# Reworking a minibinder for a VPS37 C-terminal domain-containing protein

The starting design is a helical minibinder of 73 residues that rests its second and fourth helices against the target, a VPS37 C-terminal domain-containing protein.

Target sequence: MTPRKEKALQALLVSRTRAEAAKVAGIAESTLRSYMQDSEFVDRYKQAFGDIVRDAARQAQQTLSPALSTLREIMEDKGEQAQARITAARSVLEYSLKLCEQTDILEQLRELEKWKMESEER

Starting design: SEELRAEIRARVAELEAEYPEKAAEVLAILREALEARGVEDVDEGGNALERALDHFSPGQLQAVYRFVGFMLQ

Predicted complex (target, then binder):
């Protein structure tokens, strides 16, 4: 995939129409139509589409939706106490980092917080 | 959201009529995504579209709409 085709693919994923996608990508509509007949381009679009509908992070967020919705409402409510909003924002950030799981450091922090919370219950 | 669901049904029906192999590919992708969520009985009888309409977020339904429109070319 060329950089130009990659840019066109990204534009198709976010645009309502092919004309808008071509404009966003900075290419002629005839060029975009040509790409849509390229089997490699089509396969990449299928893969990107599959990734969007399989979005594990969004799906996990939806599974935890009652809890996350409550935190989001508190975080976004400018009439709430500042400390409640900070705590909600911190909780959302911590869960987001946990879902990313990119380093051993993040895993170790999660384990420590788990032990601390269990100690405080008693 | 009901309007988007109706539009998706119409595009999938058009895709099935004009390009049945592409429609099968779309439905397979939907089925795999539903199985990853733990939705049961999606392999049977071609009900993947209706299950996706029930379980996918509005943003994911928009992605389905755009993708089926792309495949109709």
């Amino acid at each position: 995939m060329t950089p130009r085709k990659e840019k066109a693919l990204q534009a198709l994923l976010v645009s309502r129409t092919r004309a808008e996608a071509a404009k966003v990508a900075g290419i002629a509509e005839s060029t975009l139509r040509s790409y849509m007949q390229d089997s490699e381009f089509v396969d990449r679009y299928k893969q990107a589409f599959g990734d969007i509908v399989r979005d594990a992070a969004r799906q996990a967020q939806q599974t935890l939706s009652p809890a996350l919705s409550t935190l989001r409402e508190i975080m976004e409510d400018k009439g709430e106490q500042a400390q409640a909003r900070i705590t909600a924002a911190r909780s959302v950030l911590e869960y987001s980092l946990k879902l990313c799981e990119q380093t051993d450091i993040l895993e170790q922090l999660r384990e420590l917080e788990k032990w601390k919370m269990e100690s405080e219950e008693r | 959201s009901e309007e988007l669901r109706a539009e998706i049904r119409a595009r999938v029906a058009e895709l099935e009529a004009e390009y049945p192999e592409k429609a099968a590919e779309v439905l397979a992708i939907l089925r795999e995504a539903l199985e990853a969520r733990g939705v049961e009985d999606v392999d049977e009888g071609g009900n993947a579209l209706e299950r996706a309409l029930d379980h996918f977020s509005p943003g994911q339904l928009q992605a389905v709409y755009r993708f089926v429109g792309f495949m109709l070319q």

Binder residues Ile29, Leu30, Val64 and Phe67 gather around target Phe49, while binder Glu25 and Glu32 form salt bridges with target Lys46 and Arg54. All structures and changes in binding described here are computed, and none has been checked by measurement.

## Round 1: Glu25Lys/Phe67Gln

Q: Binder Glu25 pairs with target Lys46, and binder Phe67 lies against target Tyr45, Lys46 and Phe49. What if they become lysine and glutamine?

A: Predicted affinity falls, and the binder cannot be placed reliably. Charge repulsion, lost aromatic packing or both may be responsible.

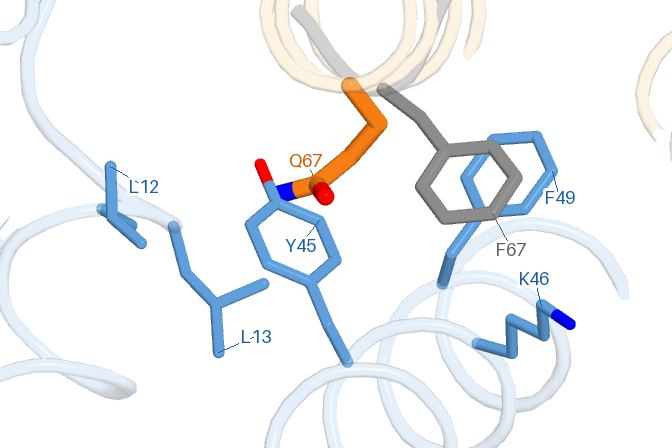
Phe67Gln overlaid on the earlier pose, with the old side chain gray, the new one orange and target residues, including Tyr45, Lys46 and Phe49, blue. These views use one predicted model apiece and draw its polar contacts as dashes; the discussion ignores those that don't recur across predictions.

## Round 2: Leu30Gln/Arg66His

Q: Binder Leu30 touches target Phe49, and binder Arg66 hydrogen-bonds to the target backbone at Leu13 and Ser15. How do glutamine and histidine compare?

A: They are far inferior by the score, with no dependable pose. Glutamine may be too polar for Phe49, and histidine too short to reach that backbone.

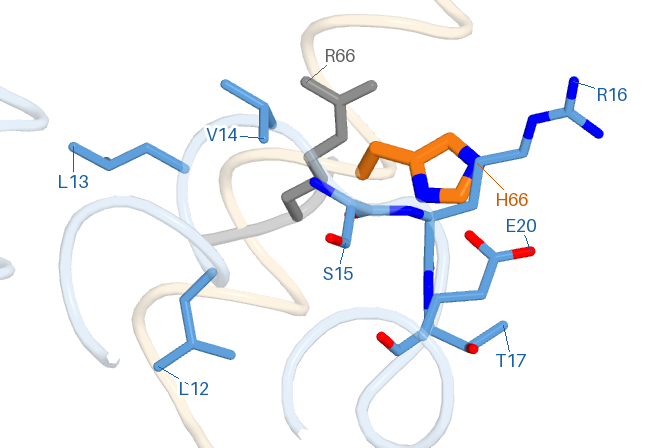
Arg66His overlaid on the earlier pose, near target Leu13, Val14 and Ser15.

## Round 3: Arg37Glu

Q: Binder Arg37 hydrogen-bonds to the backbone of target Val53. What does glutamate do here?

A: It is predicted to diminish binding. The pose is uncertain, but a carboxylate cannot donate hydrogen bonds, so that link is probably lost.

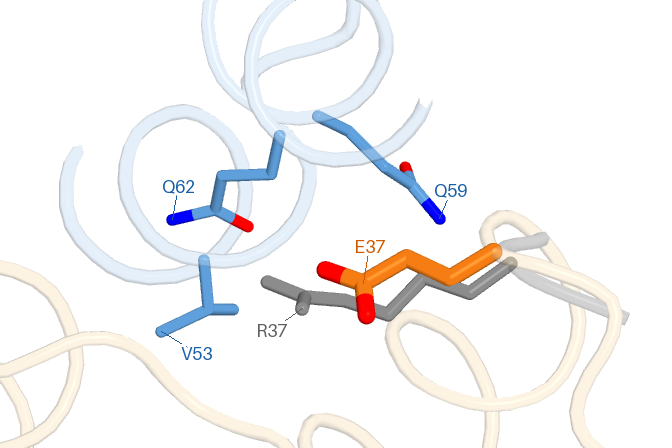
Arg37Glu overlaid on the earlier pose, near target Val53, Gln59 and Gln62.

## Round 4: Tyr19His/Arg51Glu

Q: Neither Tyr19 in a binder loop nor Arg51 in helix 3 steadily touches the target. What follows when they become histidine and glutamate?

A: Predicted affinity is essentially unchanged, and the running best stays. The new residues also lack steady contacts, which probably explains it.

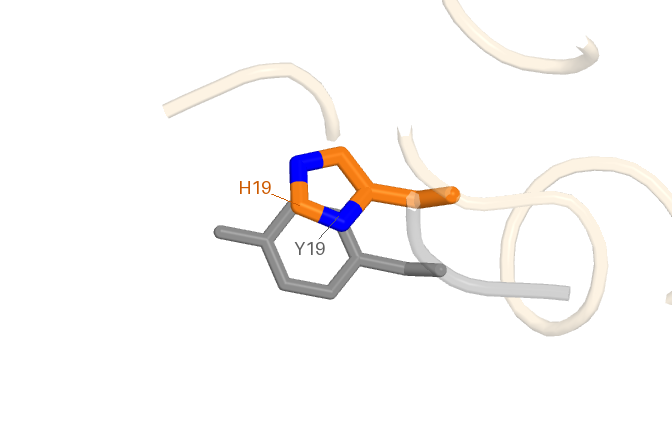
Tyr19His, with no target residue close enough to draw.

## Round 5: Ala36Gln/Gly69Glu

Q: Binder Ala36 and Gly69 sit on the interface helices without lasting target contacts. How do glutamine and glutamate fare?

A: They are about level by the score and are not kept. The pose shifts and Gln36 meets target Arg54, to no evident advantage.

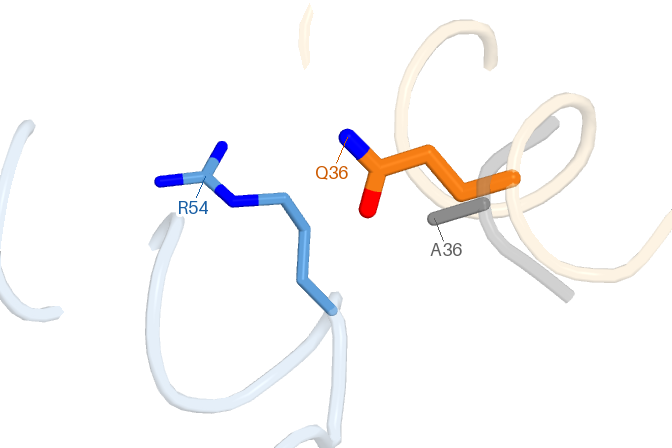
Ala36Gln beside target Arg54.

## Round 6: Leu30Ala

Q: What if binder Leu30, which leans on target Phe49 from helix 2, shrinks to alanine?

A: Predicted affinity falls, and no clear pose emerges. A methyl group probably covers too little of the aromatic ring.

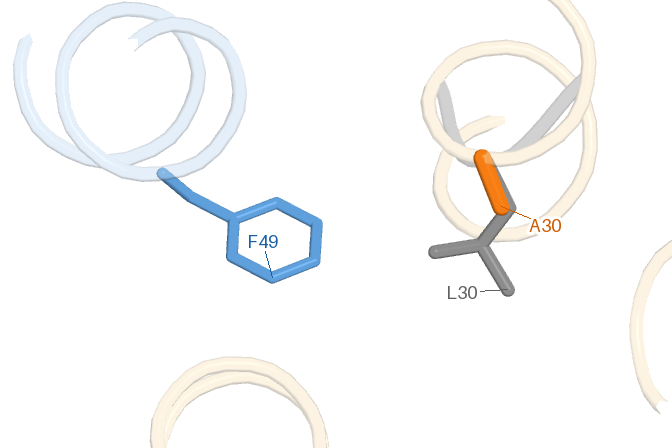
Leu30Ala overlaid on the earlier pose, beside target Phe49.

## Round 7: Glu25Gln/Phe67Tyr

Q: Binder Glu25 and Phe67 both contact target Lys46. What happens when glutamine removes the charge of one and tyrosine adds a hydroxyl to the other?

A: The variant is inferior by the score, and its placement is doubtful. Losing the salt bridge or burying a hydroxyl could each carry a cost.

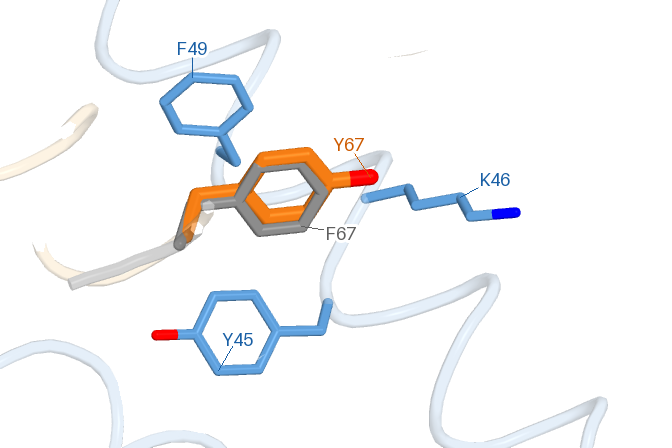
Phe67Tyr overlaid on the earlier pose, near target Tyr45, Lys46 and Phe49.

## Round 8: Leu30Phe/Asn47Asp

Q: Binder Leu30 touches target Phe49, while Asn47 in binder helix 3 has no steady partner. What do phenylalanine and aspartate bring?

A: Predicted affinity rises, making this the running best. Phe30 keeps the Phe49 contact, binder Met71 gains one with target Tyr45, and binder Gln73 leaves target Arg18. A larger hydrophobic surface at position 30 plausibly helps, though Asn47Asp may contribute.

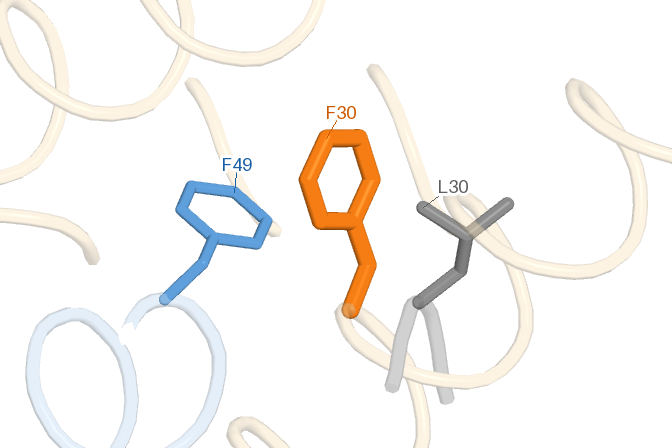
Leu30Phe beside target Phe49.

## Round 9: Gly59Glu/Phe70Ile

Q: In binder helix 4, Gly59 has no steady contact, and Phe70 rests on target Leu12, Thr17, Arg18 and Tyr45. What if they become glutamate and isoleucine?

A: The pair is predicted to boost binding greatly and joins the running best. Ile70 keeps those neighbours, and its backbone hydrogen-bonds to Arg18. Binder Gln73 engages target Thr17 and Arg18, although binder Lys22 now brings a like charge near Arg18. Isoleucine may seat the helix end more closely, but Glu59, despite lacking steady contacts, cannot be discounted.

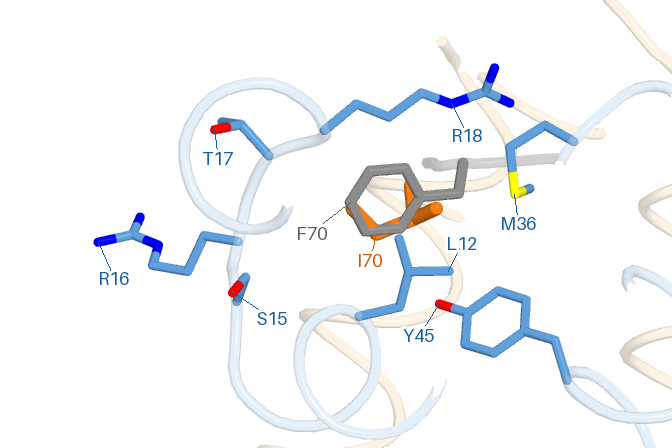
Phe70Ile among target Leu12, Thr17, Arg18 and Tyr45.

## Round 10: His55Lys

Q: His55 in binder helix 3 makes no lasting target contact. Does lysine change anything?

A: Predicted affinity holds about steady, and the replacement is not kept. Lysine likewise finds no stable partner.

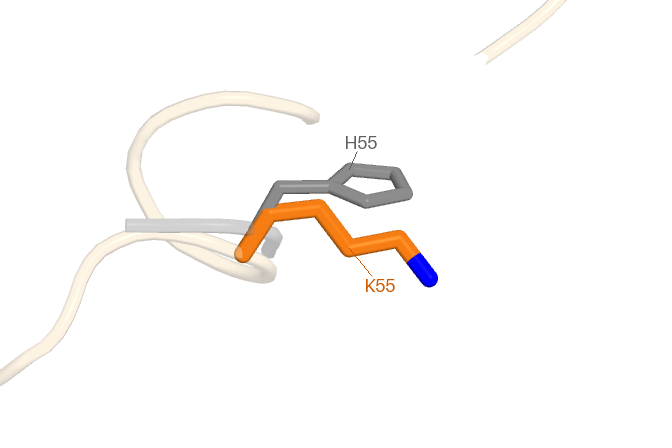
His55Lys, with no target residue near enough to show.

## Round 11: Ala36Gly/Ala63Glu

Q: Binder Ala36 grazes target Arg54, and binder Ala63 brushes target Phe49 and Ile52. How do glycine and glutamate fare?

A: Predicted affinity falls sharply, leaving the pose unresolved. Glycine may loosen helix 2, and glutamate may force a charge against hydrophobic residues.

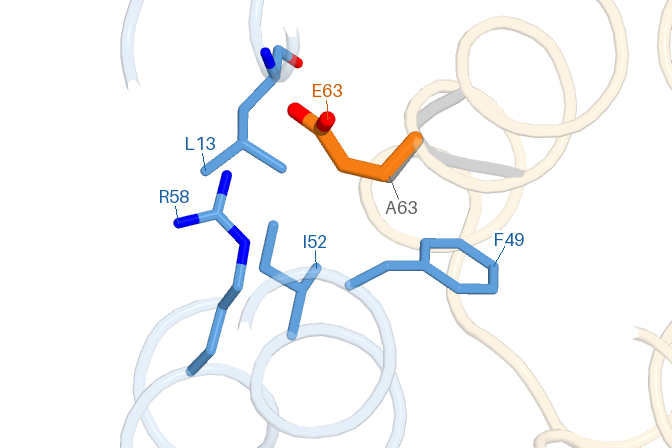
Ala63Glu overlaid on the earlier pose, near target Phe49 and Ile52.

## Round 12: Glu25Gln

Q: What if binder Glu25, the salt-bridge partner of target Lys46, alone becomes glutamine?

A: The result is far inferior by the score. The binder shifts, and Gln25 only skims target Arg90. Since the side chains are similar in size, the negative charge appears to anchor the pose.

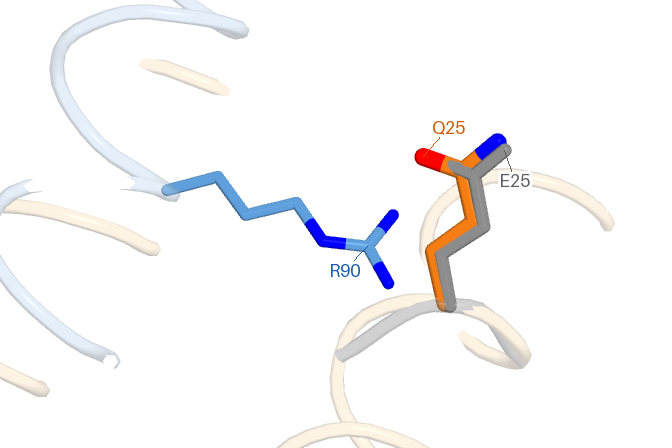
Glu25Gln near target Arg90, with the old binder overlaid on the new pose.

## Round 13: Phe67Ile

Q: Binder Phe67 nestles against target Tyr45, Lys46 and Phe49. How does isoleucine compare?

A: It is predicted to diminish binding greatly, and no trustworthy pose results. Hydrophobicity alone seems insufficient, so the site probably needs phenylalanine's shape.

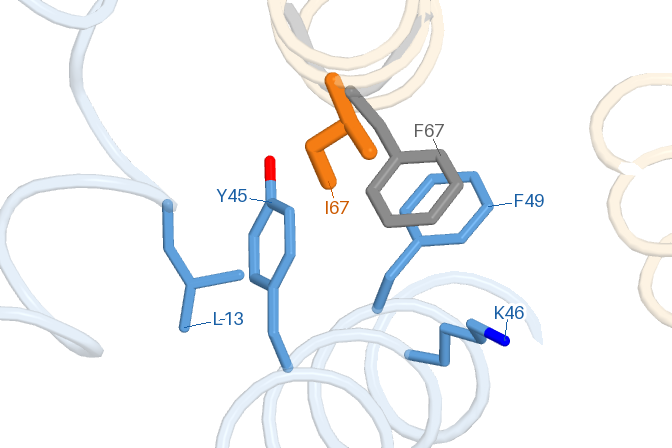
Phe67Ile overlaid on the earlier pose, near target Tyr45, Lys46 and Phe49.

## Round 14: Gln60Phe/Arg66His

Q: Binder Gln60 hydrogen-bonds to the target backbone at Ile52 and Val53, and binder Arg66 lies along target Val14, Ser15 and Arg16. What do phenylalanine and histidine do?

A: Predicted affinity falls steeply, with the placement unclear. Phenylalanine cannot supply glutamine's hydrogen bonds, but Arg66His, also present in round 2, is equally suspect.

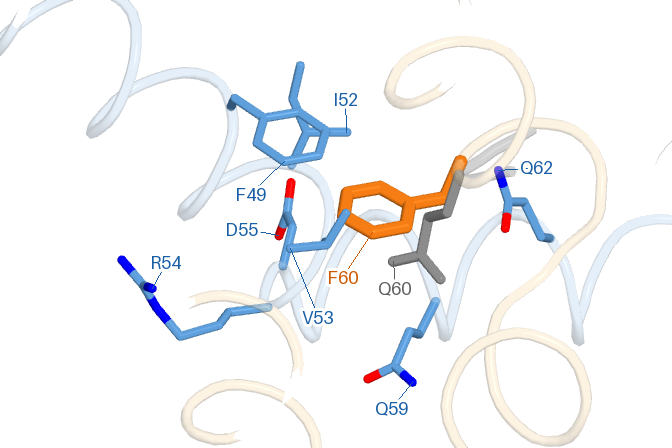
Gln60Phe overlaid on the earlier pose, near target Ile52 and Val53.

## Round 15: Phe56Tyr/Gly69Glu

Q: Phe56, in a binder loop, touches target Val53, while binder Gly69 has no steady contact. What if they become tyrosine and glutamate?

A: The variant is far inferior by the score and has no reliable pose. Gly69Glu was tolerated in round 5, which points tentatively to tyrosine's hydroxyl, though the surrounding sequence differs.

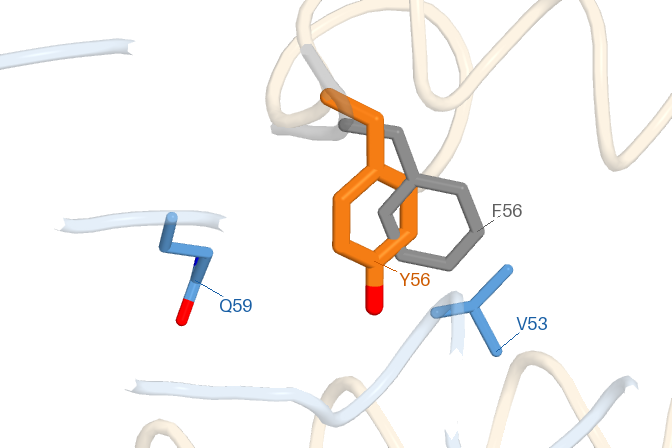
Phe56Tyr overlaid on the earlier pose, near target Val53 and Gln59.

## Round 16: Tyr65Leu

Q: Tyr65 in binder helix 4 lies against target Arg16 and hydrogen-bonds to it. What does leucine do there?

A: Predicted affinity rises, giving a new running best. Leu65 makes only glancing contact with Arg16, which now forms a salt bridge with binder Glu7. Removing the ring may free the arginine for this pairing.

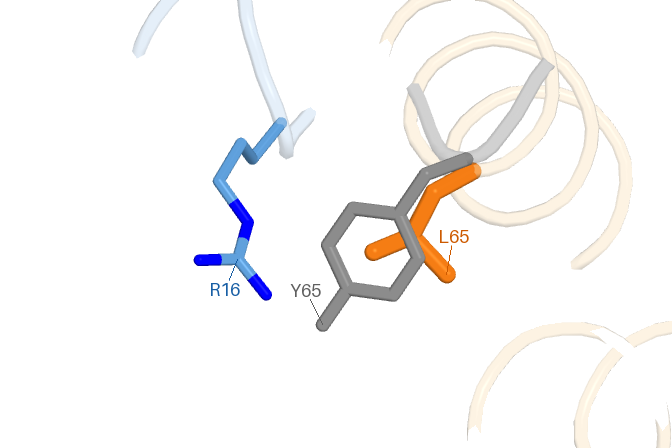
Tyr65Leu beside target Arg16.

## Round 17: Glu25Asp/Ile70Phe

Q: Binder Glu25 pairs with target Lys46, and binder Ile70 contacts target Leu12, Thr17, Arg18 and Tyr45. How do aspartate and a restored phenylalanine fare?

A: Together they are predicted to diminish binding greatly. Asp25 keeps the salt bridge, but position 70 loses its backbone hydrogen bond to Arg18, and binder Glu7 parts from target Arg16. The bulkier ring may unseat the helix, though the shorter acid could also matter.

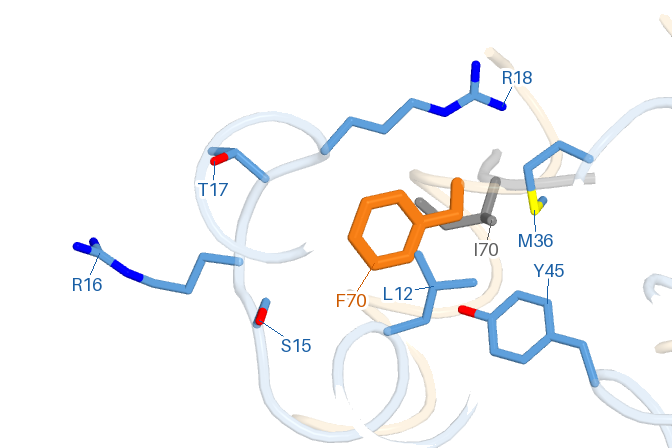
Ile70Phe among target Leu12, Ser15, Thr17, Arg18 and Tyr45.

## Round 18: Ile70Gln

Q: What if binder Ile70, set among target Leu12, Thr17, Arg18 and Tyr45, becomes glutamine?

A: Predicted affinity falls. Gln70 adds hydrogen bonds to the target backbone at Ser15, Thr17 and Arg18, but these may not repay the cost of stripping water from a polar group.

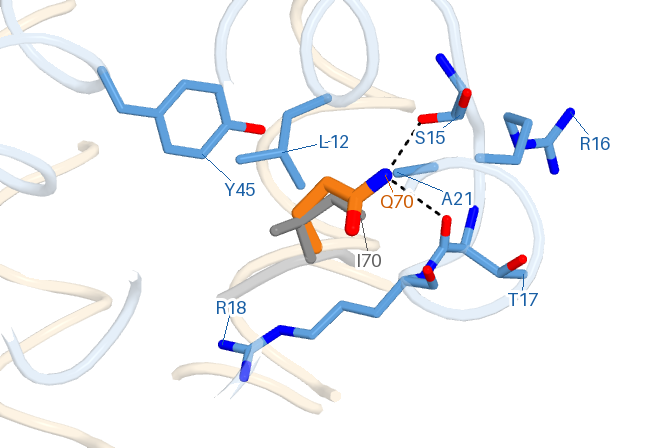
Ile70Gln among target Leu12, Ser15, Thr17, Arg18 and Tyr45.

## The final design

The overall best comes from round 16. It carries Leu30Phe/Asn47Asp/Gly59Glu/Tyr65Leu/Phe70Ile, is far superior to the start by the score, and has a confidently modelled interface.

Final sequence: SEELRAEIRARVAELEAEYPEKAAEVLAIFREALEARGVEDVDEGGDALERALDHFSPEQLQAVLRFVGIMLQ

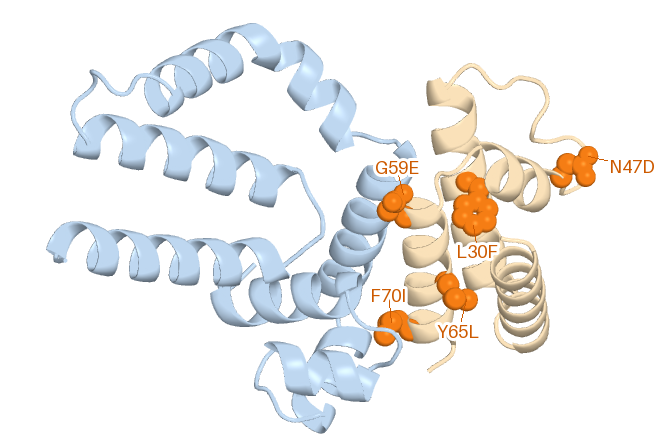
The final complex, with the target pale blue, the binder pale orange and side chains that differ from the start as orange spheres.

## What this target wants from a binder

The predictions favor hydrophobic cover for target Phe49 and Tyr45, with a large nonpolar side chain at binder position 30, phenylalanine at 67 and isoleucine at 70. They also favor glutamate at binder position 25, facing target Lys46, and leucine at 65, which may let binder Glu7 reach target Arg16.

Binder Arg37, Gln60 and Arg66 supply hydrogen bonds to the target backbone, and binder Phe56 covers target Val53. All look worth keeping, although only Arg37 was replaced alone.

The predictions argue against neutralizing binder position 25, shrinking 30, making 37 acidic, removing the ring at 67 or making 70 polar, and less certainly against a charge at 63. Extra hydrogen bonds alone do not ensure higher predicted affinity.